# Variants of a minibinder against a Wohlfahrtiimonas assembly factor

The target is NADH dehydrogenase [ubiquinone] 1 alpha subcomplex assembly factor 3 from Wohlfahrtiimonas.

Target sequence: MIEHDDSQNVGTSNLRKEDPGYLAIKRYDDAGFTLTDDAHYVGSIVLYKNDVYDTLAPTDFTQLTDKHFRSWCSLKPEMILIGTGDKHHFLSPEHMAYFYTQGIGIETMRTDSACRTYSVIAGEMRNALVVLFPAQG

Starting binder sequence: HISLKDRVVIYFFRYLDKMEEINPLFKGGGINPEFDQQIKEMVEKMSEEELQKLLDKLIEFEEEHQ

Structure prediction before any mutation:
């Protein structure tokens, strides 16, 4: 098995970086989000790099305001992913245009898809922010 | 800006969502770490030409269905 090649592990991974990189979502269900560090969050969350914010998004997608959008932009991500709950909801054209003028890519999708997408995309060098709204039933 | 690899991943998972919505027999199940890791590995191995062709097809699919 080439995946167990001992030459791949020698000396390059020890103590090089203590930065954990981007957190990702391990499990998402009606009880909330469990992240890859085993922390658990109920309600909506925002993940950016190594931080989790529970105050940068309202309880559900329909309650988003310009203040929320501006707070995400102030973190200066290159892209924003929004998990809109158990159905795919869209931002207004005006809000899409706002992020476009800020040079920020933004995409919406169901929350389970956002969790999967972010977990695939996230990494040490990635400047991505994800907003996750839990299922509303 | 969203990179080509990232855009493929985004559109691929949006495609899966739409397929699940259109065809109730299409299996959904929430986060599937083993499958999602396979997608990550596949995208990492694909050439830019392969990624662009796939992205074009995924975009076409979205335009035809929404």
């Amino acid at each position: 098995m080439i995946e167990h090649d001992d030459s791949q592990n020698v000396g390059t991974s020890n103590l090089r970086k203590e930065d954990p990189g981007y957190l990702a979502i391990k499990r998402y269900d009606d009880a909330g989000f469990t992240l890859t560090d085993d922390a658990h969050y109920v309600g909506s969350i925002v993940l950016y790099k190594n931080d989790v914010y529970d105050t940068l998004a309202p309880t559900d997608f329909t309650q988003l305001t310009d203040k929320h959008f501006r707070s995400w932009c102030s973190l200066k991500p290159e892209m924003i992913l929004i998990g809109t709950g158990d159905k795919h909801h869209f931002l207004s054209p005006e809000h899409m245009a706002y992020f476009y003028t800020q040079g920020i890519g933004i995409e919406t999708m169901r929350t389970d898809s956002a969790c999967r997408t972010y977990s695939v995309i996230a990494g040490e060098m990635r400047n991505a922010l994800v907003v996750l709204f839990p299922a509303q039933g | 800006h969203i990179s080509l690899k990232d855009r493929v991943v985004i559109y691929f998972f949006r495609y899966l969502d739409k397929m699940e919505e259109i065809n109730p027999l299409f299996k959904g199940g929430g986060i599937n770490p083993e499958f999602d890791q396979q997608i990550k590995e596949m995208v990492e191995k694909m050439s830019e030409e392969e990624l662009q062709k796939l992205l074009d097809k995924l975009i076409e699919f979205e335009e035809e269905h929404q």

Nothing here has been measured: the structures and all effects on binding are computed predictions.

1. With the starting binder as parent, the first mutant changes phenylalanine 13 to threonine in helix 1, and the predicted effect is strongly negative. The parent's ring lies against target Arg116, Thr117 and Val120, whereas the mutant cannot be placed reliably. Threonine is probably too small and polar to cover that surface.

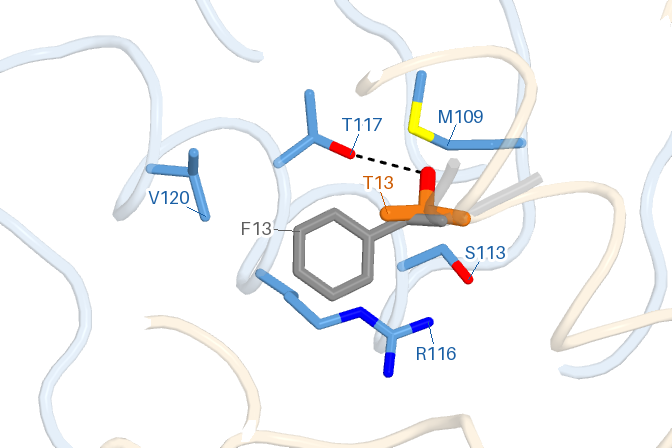
Binder phenylalanine 13 to threonine, with the old side chain in gray, the new in orange and target residues, including Arg116, Thr117 and Val120, in blue. The close-ups each come from a single predicted structure, whose polar contacts are dashed; the text follows the consensus of the predictions, so the two can differ.

2. Changing phenylalanine 13 to tryptophan is computed to be unfavorable. Again no dependable complex emerges. The penalty is milder than with threonine, which suggests that the target helix around Thr117 and Val120 prefers an aromatic partner but accommodates one ring better than two.

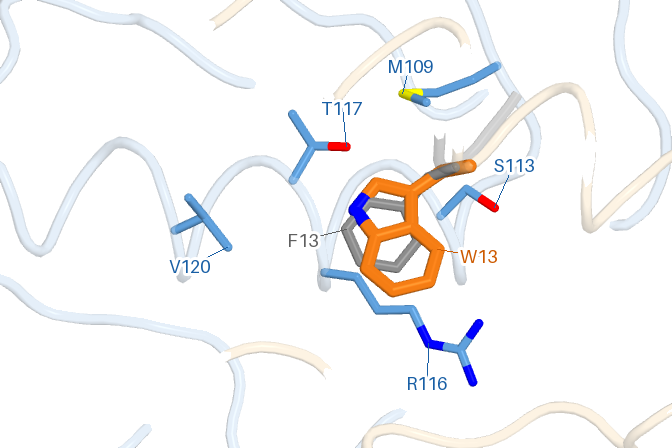
Binder phenylalanine 13 to tryptophan, beside target Arg116, Thr117 and Val120.

3. Isoleucine 10 to asparagine, a turn earlier in helix 1, has a negative predicted effect. Ile10 rests on target Leu81, Glu107 and Ile121, and the mutant's placement is uncertain. An amide in this largely nonpolar patch would probably shed water without finding enough hydrogen bonds in return.

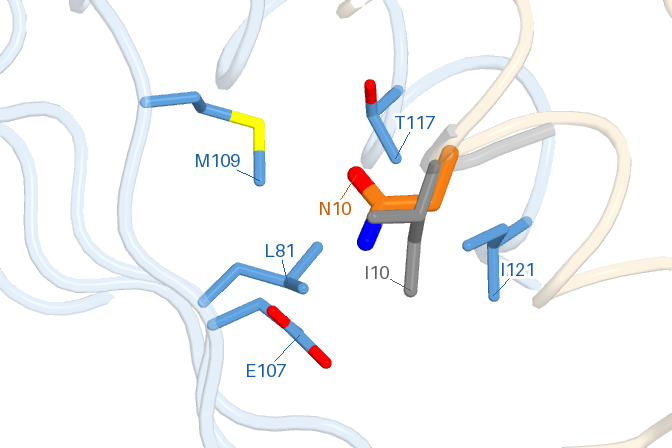
Binder isoleucine 10 to asparagine, overlaid on the parent's pose near target Leu81, Glu107 and Ile121.

4. Aspartate 36 to alanine, in helix 2, is computed to be favorable. The aspartate's salt bridge to target Arg116 gives way to packing against target Ser119. Elsewhere, binder His1, Arg14 and Asp17 gain hydrogen bonds to the backbone of target Gly103, Thr108 and Ser113, respectively, while binder Ile10 leaves target Ile121. Better overall seating may outweigh the lost ion pair. This mutant becomes the parent.

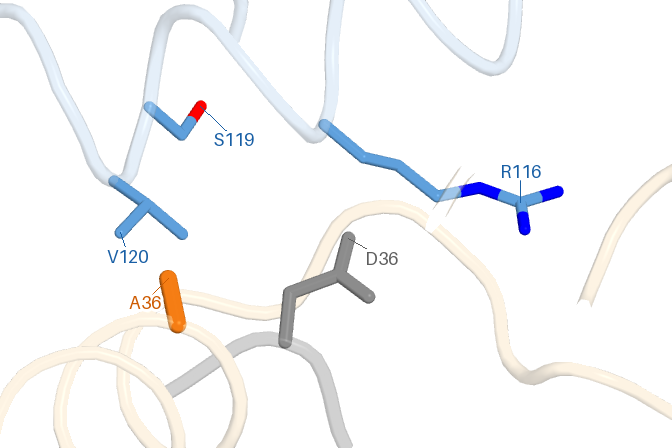
Binder aspartate 36 to alanine, with target Arg116, Ser119 and Val120.

5. This mutant combines glutamate 21 to tyrosine in helix 1 with glycine 28 to aspartate in the loop, and the predicted effect is negative. Glu21 forms a salt bridge with target Arg110, but Tyr21 finds no lasting partner. Gly28 grazes target Arg116, and Asp28 instead brushes target Arg27 and Tyr28. Either the missing charge pair or a less flexible loop could be responsible.

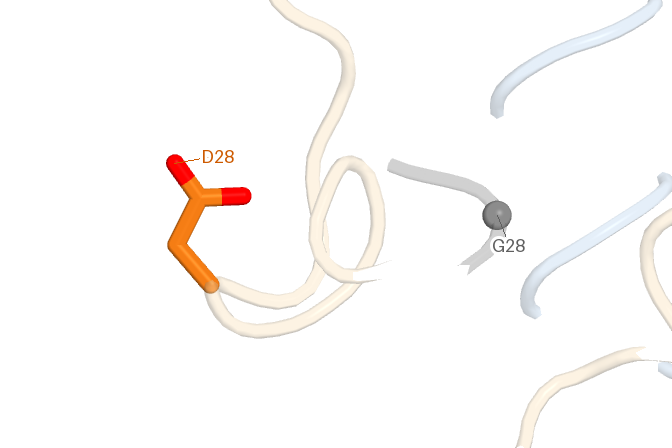
Binder glycine 28 to aspartate, with the parent overlaid on the mutant's pose and no target residue near enough to draw.

6. For phenylalanine 35 to glutamine, in helix 2, the predicted effect is strongly negative. Phe35 has no persistent contact with the target, so the interface does not explain why the mutant lacks a reliable docking position. The ring may support the binder's own core.

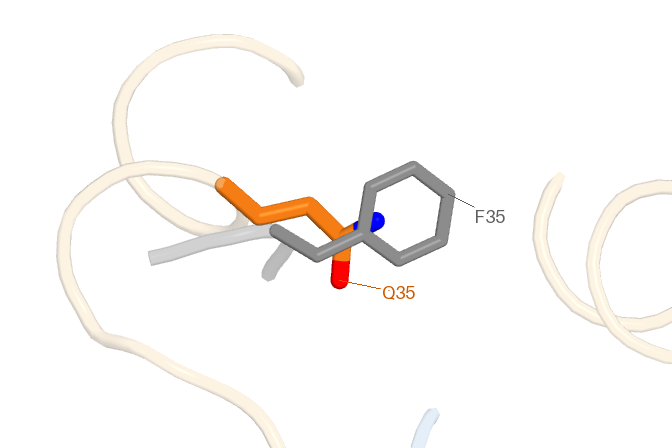
Binder phenylalanine 35 to glutamine, with no target residue close enough to show.

7. Valine 9 to proline, within helix 1, is computed to be highly unfavorable. Valine touches target Thr117 and Val120, and proline still reaches Val120 along with Ile121. However, binder His1 loses its backbone hydrogen bonds to target Glu78 and Gly103, and binder Arg14 its bond to target Thr108. Proline has no amide hydrogen and probably distorts the helix that aligns these contacts.

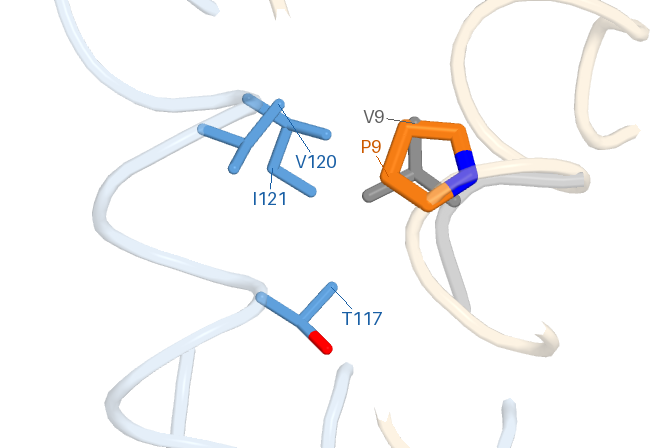
Binder valine 9 to proline, against target Thr117, Val120 and Ile121.

8. A large negative effect is predicted for lysine 40 to isoleucine in helix 2. The lysine only skims target Val120 and Glu124, yet without it the complex is poorly defined. Such light contacts hardly account for the penalty, although a positive charge near Glu124 may help.

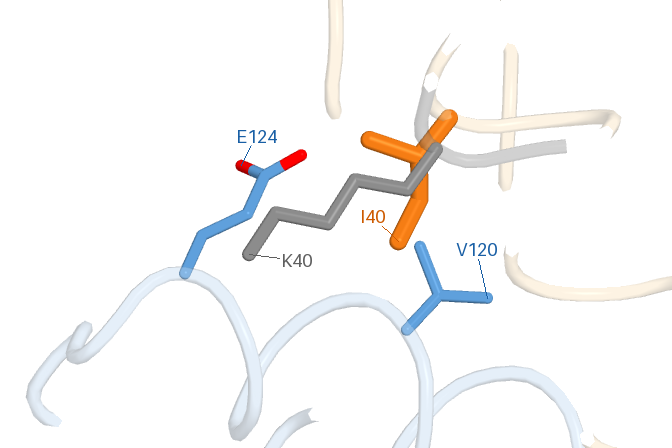
Binder lysine 40 to isoleucine, near target Val120 and Glu124.

9. Alanine 36 to arginine, also in helix 2, is computed to be strongly unfavorable. Alanine sits against target Ser119, while the mutant has no trustworthy placement. Since alanine outranks both aspartate and arginine, the site seems to prefer something small and neutral, and arginine may also be repelled by target Arg116.

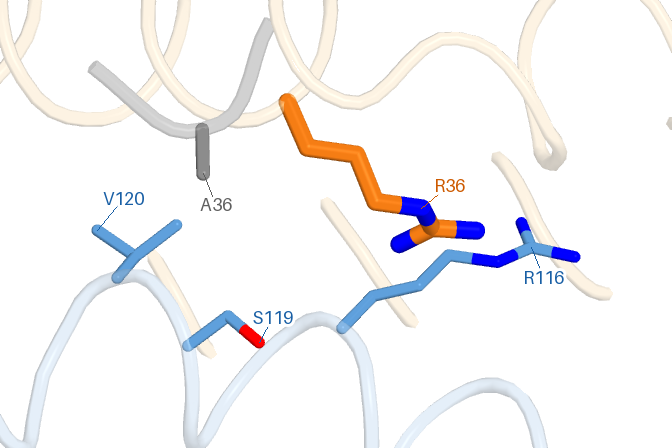
Binder alanine 36 to arginine, overlaid on the parent's pose beside target Arg116, Ser119 and Val120.

10. Two loop changes, glycine 30 to arginine and isoleucine 31 to glutamate, together have a positive predicted effect. Where Gly30 hardly reaches target Arg116, Arg30 lies along it, forms a salt bridge with target Asp112 and hydrogen bonds to target Ser113, despite the nearby positive charges of target Arg110 and Arg116. Glu31 gives up the isoleucine's packing on target Ile25, Lys26, Arg27 and Cys115 and takes no steady partner. The loop appears to trade one anchorage for another, though this mutant alone cannot divide the credit. Both changes pass into the new parent.

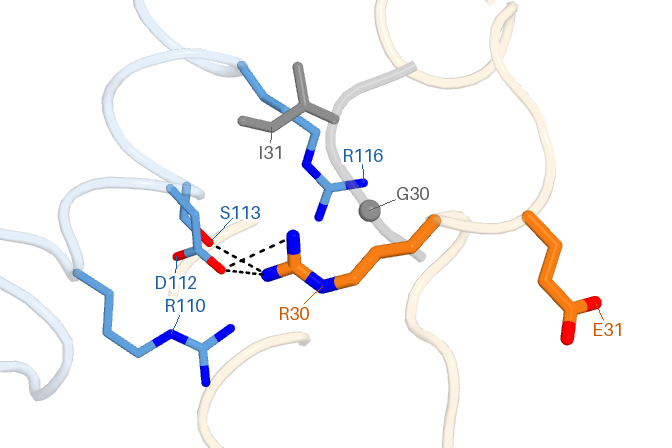
Binder glycine 30 to arginine and isoleucine 31 to glutamate, with the parent overlaid on the mutant's pose near target Arg110, Asp112, Ser113 and Arg116.

11. Changing glutamate 31 to isoleucine while keeping Arg30 is computed to be very unfavorable. Unlike glutamate, isoleucine engages target Ile25, Arg27, Tyr28 and Cys115. But binder Gly28 loses its backbone hydrogen bond to target Arg116, and binder Tyr11 lets go of target Glu107. The added packing may pull the loop out of a better arrangement, so Glu31 matters even without a partner.

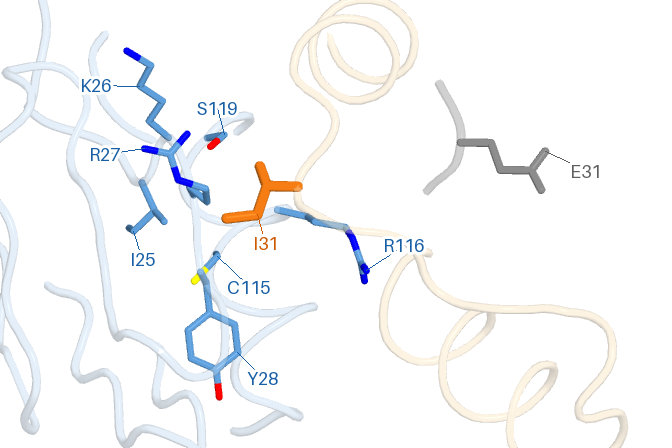
Binder glutamate 31 to isoleucine, with the parent overlaid on the mutant's pose by target Ile25, Arg27, Tyr28 and Cys115.

12. Arginine 7 to alanine and aspartate 17 to leucine, both in helix 1, give a strongly negative predicted effect. In the parent, Arg7 pairs with target Glu107, while Asp17 pairs with target Arg110 and hydrogen bonds to target Ser113. Neither replacement can make those bonds, and the mutant finds no convincing orientation. The cost cannot be assigned to either change alone.

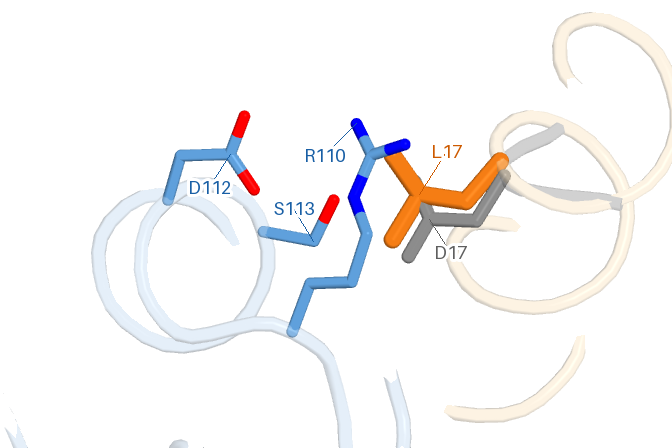
Binder aspartate 17 to leucine, overlaid on the parent's pose with target Arg110, Asp112 and Ser113.

13. Pairing isoleucine 10 to alanine with lysine 40 to methionine, one in each helix, is computed to be highly unfavorable. In this parent Ile10 contacts target Leu81, Glu107 and Met109, and Lys40 leans on target Val120. The mutant's geometry is uncertain, but alanine probably leaves a gap and methionine removes a charge, and either could hurt.

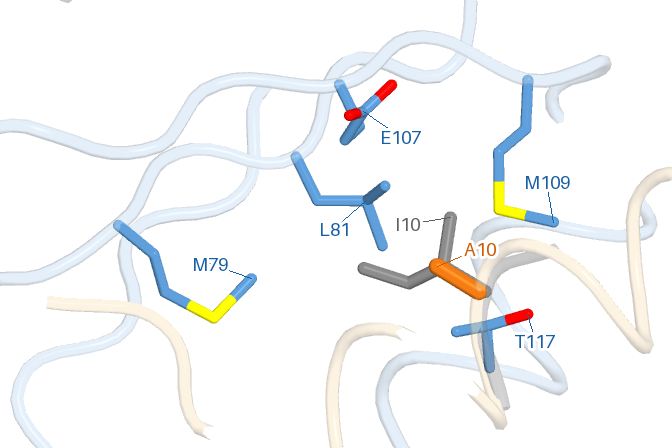
Binder isoleucine 10 to alanine, overlaid on the parent's pose near target Leu81, Glu107 and Met109.

14. The predicted effect of isoleucine 10 to phenylalanine with lysine 40 to arginine is strongly negative. The binder adopts a different pose, in which neither new side chain holds on to the target. Hydrophobicity at 10 and charge at 40 are both preserved, so shape probably matters at one or both sites.

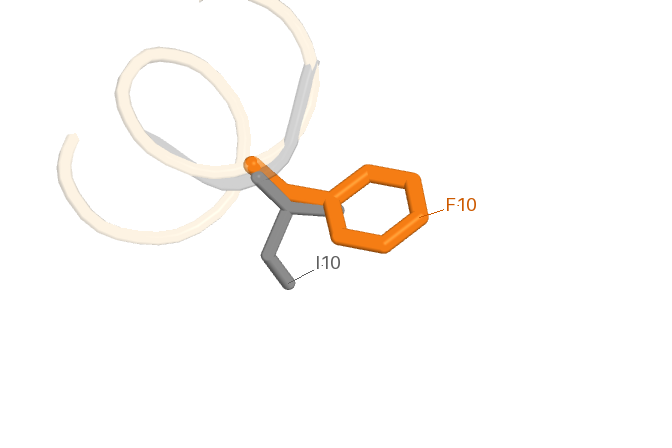
Binder isoleucine 10 to phenylalanine, with the parent overlaid on the mutant's pose and no target residue within drawing range.

15. Aspartate 17 to alanine, in helix 1, has a positive predicted effect. Alanine still touches target Arg110 but gives up the salt bridge to it and the hydrogen bond to target Ser113. Binder Phe13 now bonds to Ser113 through its backbone and regains target Val120, and binder Asp6 returns to target Met79. Binder Ile10 and Tyr11 lose contact with target Met109 and Glu107, respectively. A small, helix-favoring residue may let helix 1 settle better. This mutant is the new parent.

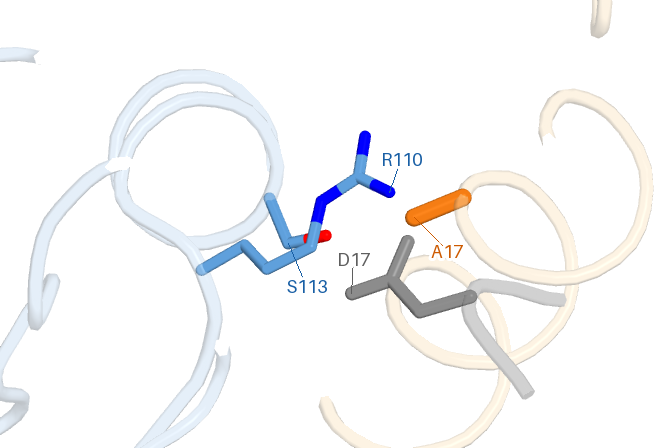
Binder aspartate 17 to alanine, beside target Arg110 and Ser113.

16. Aspartate 6 to leucine plus glutamate 20 to asparagine, toward opposite ends of helix 1, is computed to be strongly unfavorable. Asp6 lies against target Met79 and Ile121 and forms a salt bridge with target Arg126, whereas Glu20 merely sits near the like charge of target Asp112. Losing the bridge is the likelier cause, but the changes are not separated and the mutant cannot be docked with confidence.

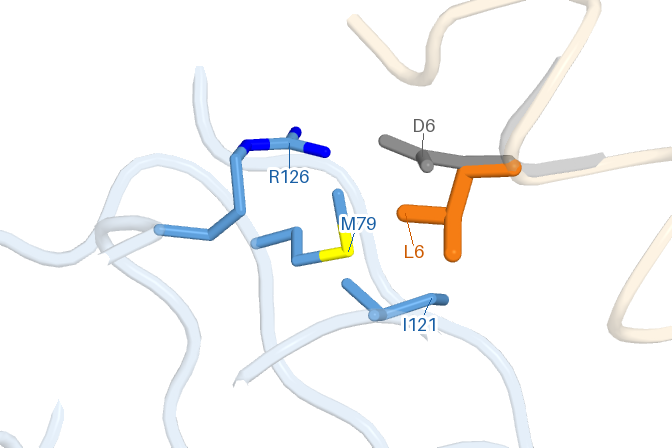
Binder aspartate 6 to leucine, overlaid on the parent's pose with target Met79, Ile121 and Arg126.

17. In the parent carrying Ala17, the loop change glutamate 31 to isoleucine has a negative predicted effect. Isoleucine adds contacts with target Ile25 and Cys115, but binder Gly28 again loses its hydrogen bond to target Arg116, and binder Arg30 loses its salt bridge to target Asp112. As in mutant 11, hydrophobic packing here seems to compete with the loop's polar contacts.

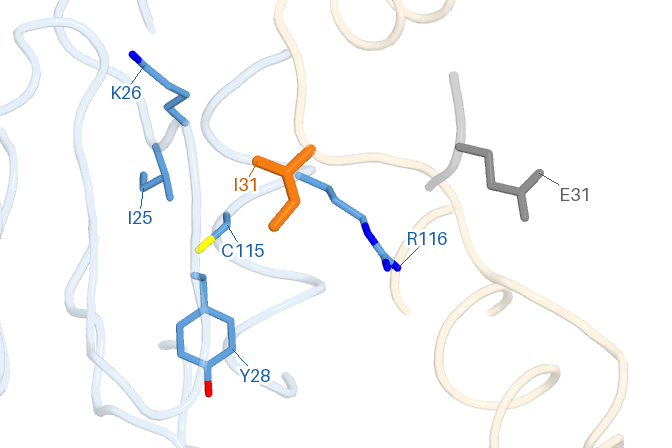
Binder glutamate 31 to isoleucine, with the parent overlaid on the mutant's pose near target Ile25, Cys115 and Arg116.

18. Arginine 30 to glycine, in the loop, is computed to be very unfavorable. A backbone hydrogen bond to target Arg116 replaces the arginine's packing on that residue and its salt bridge to target Asp112. With Glu31 unchanged, this isolates the contribution of Arg30, whose contacts apparently outweigh repulsion from the target's nearby arginines.

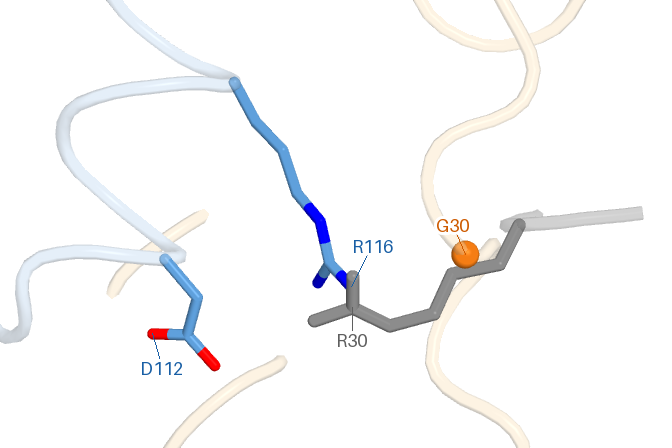
Binder arginine 30 to glycine, with target Asp112 and Arg116.

The best design overall is mutant 15, which carries aspartate 17 to alanine, glycine 30 to arginine, isoleucine 31 to glutamate and aspartate 36 to alanine. Together these are computed to be strongly favorable relative to the start, and the interface is modelled with confidence.

Final binder sequence: HISLKDRVVIYFFRYLAKMEEINPLFKGGRENPEFAQQIKEMVEKMSEEELQKLLDKLIEFEEEHQ

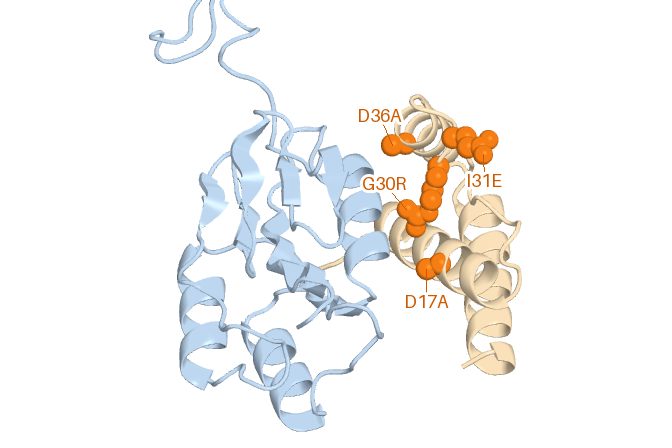
The final complex, with the target in pale blue, the binder in pale orange and side chains that differ from the start as orange spheres.

The predictions favor a binder whose first helix lays closely fitted nonpolar side chains on the target: Val9 on target Val120 and Ile121, Ile10 on target Leu81, and Phe13 across target Arg116, Thr117 and Val120. Complementary charges surround them, with binder Asp6 facing target Arg126, binder Arg7 and Arg14 facing target Glu107, and binder Glu21 facing target Arg110, though no single change tests these pairs. In the binder's loop, the preference is for arginine at 30, reaching target Asp112, and for glutamate over isoleucine at 31. Alanine is favored at binder positions 17 and 36, even at the price of a salt bridge, and Phe35 and Lys40 are best kept.

The predictions argue against proline within helix 1, smaller or bulkier replacements at 10 and 13, and a charged residue at 36. They also caution against adding hydrophobic contact at 31, where it comes at the expense of the loop's polar bonds to the target.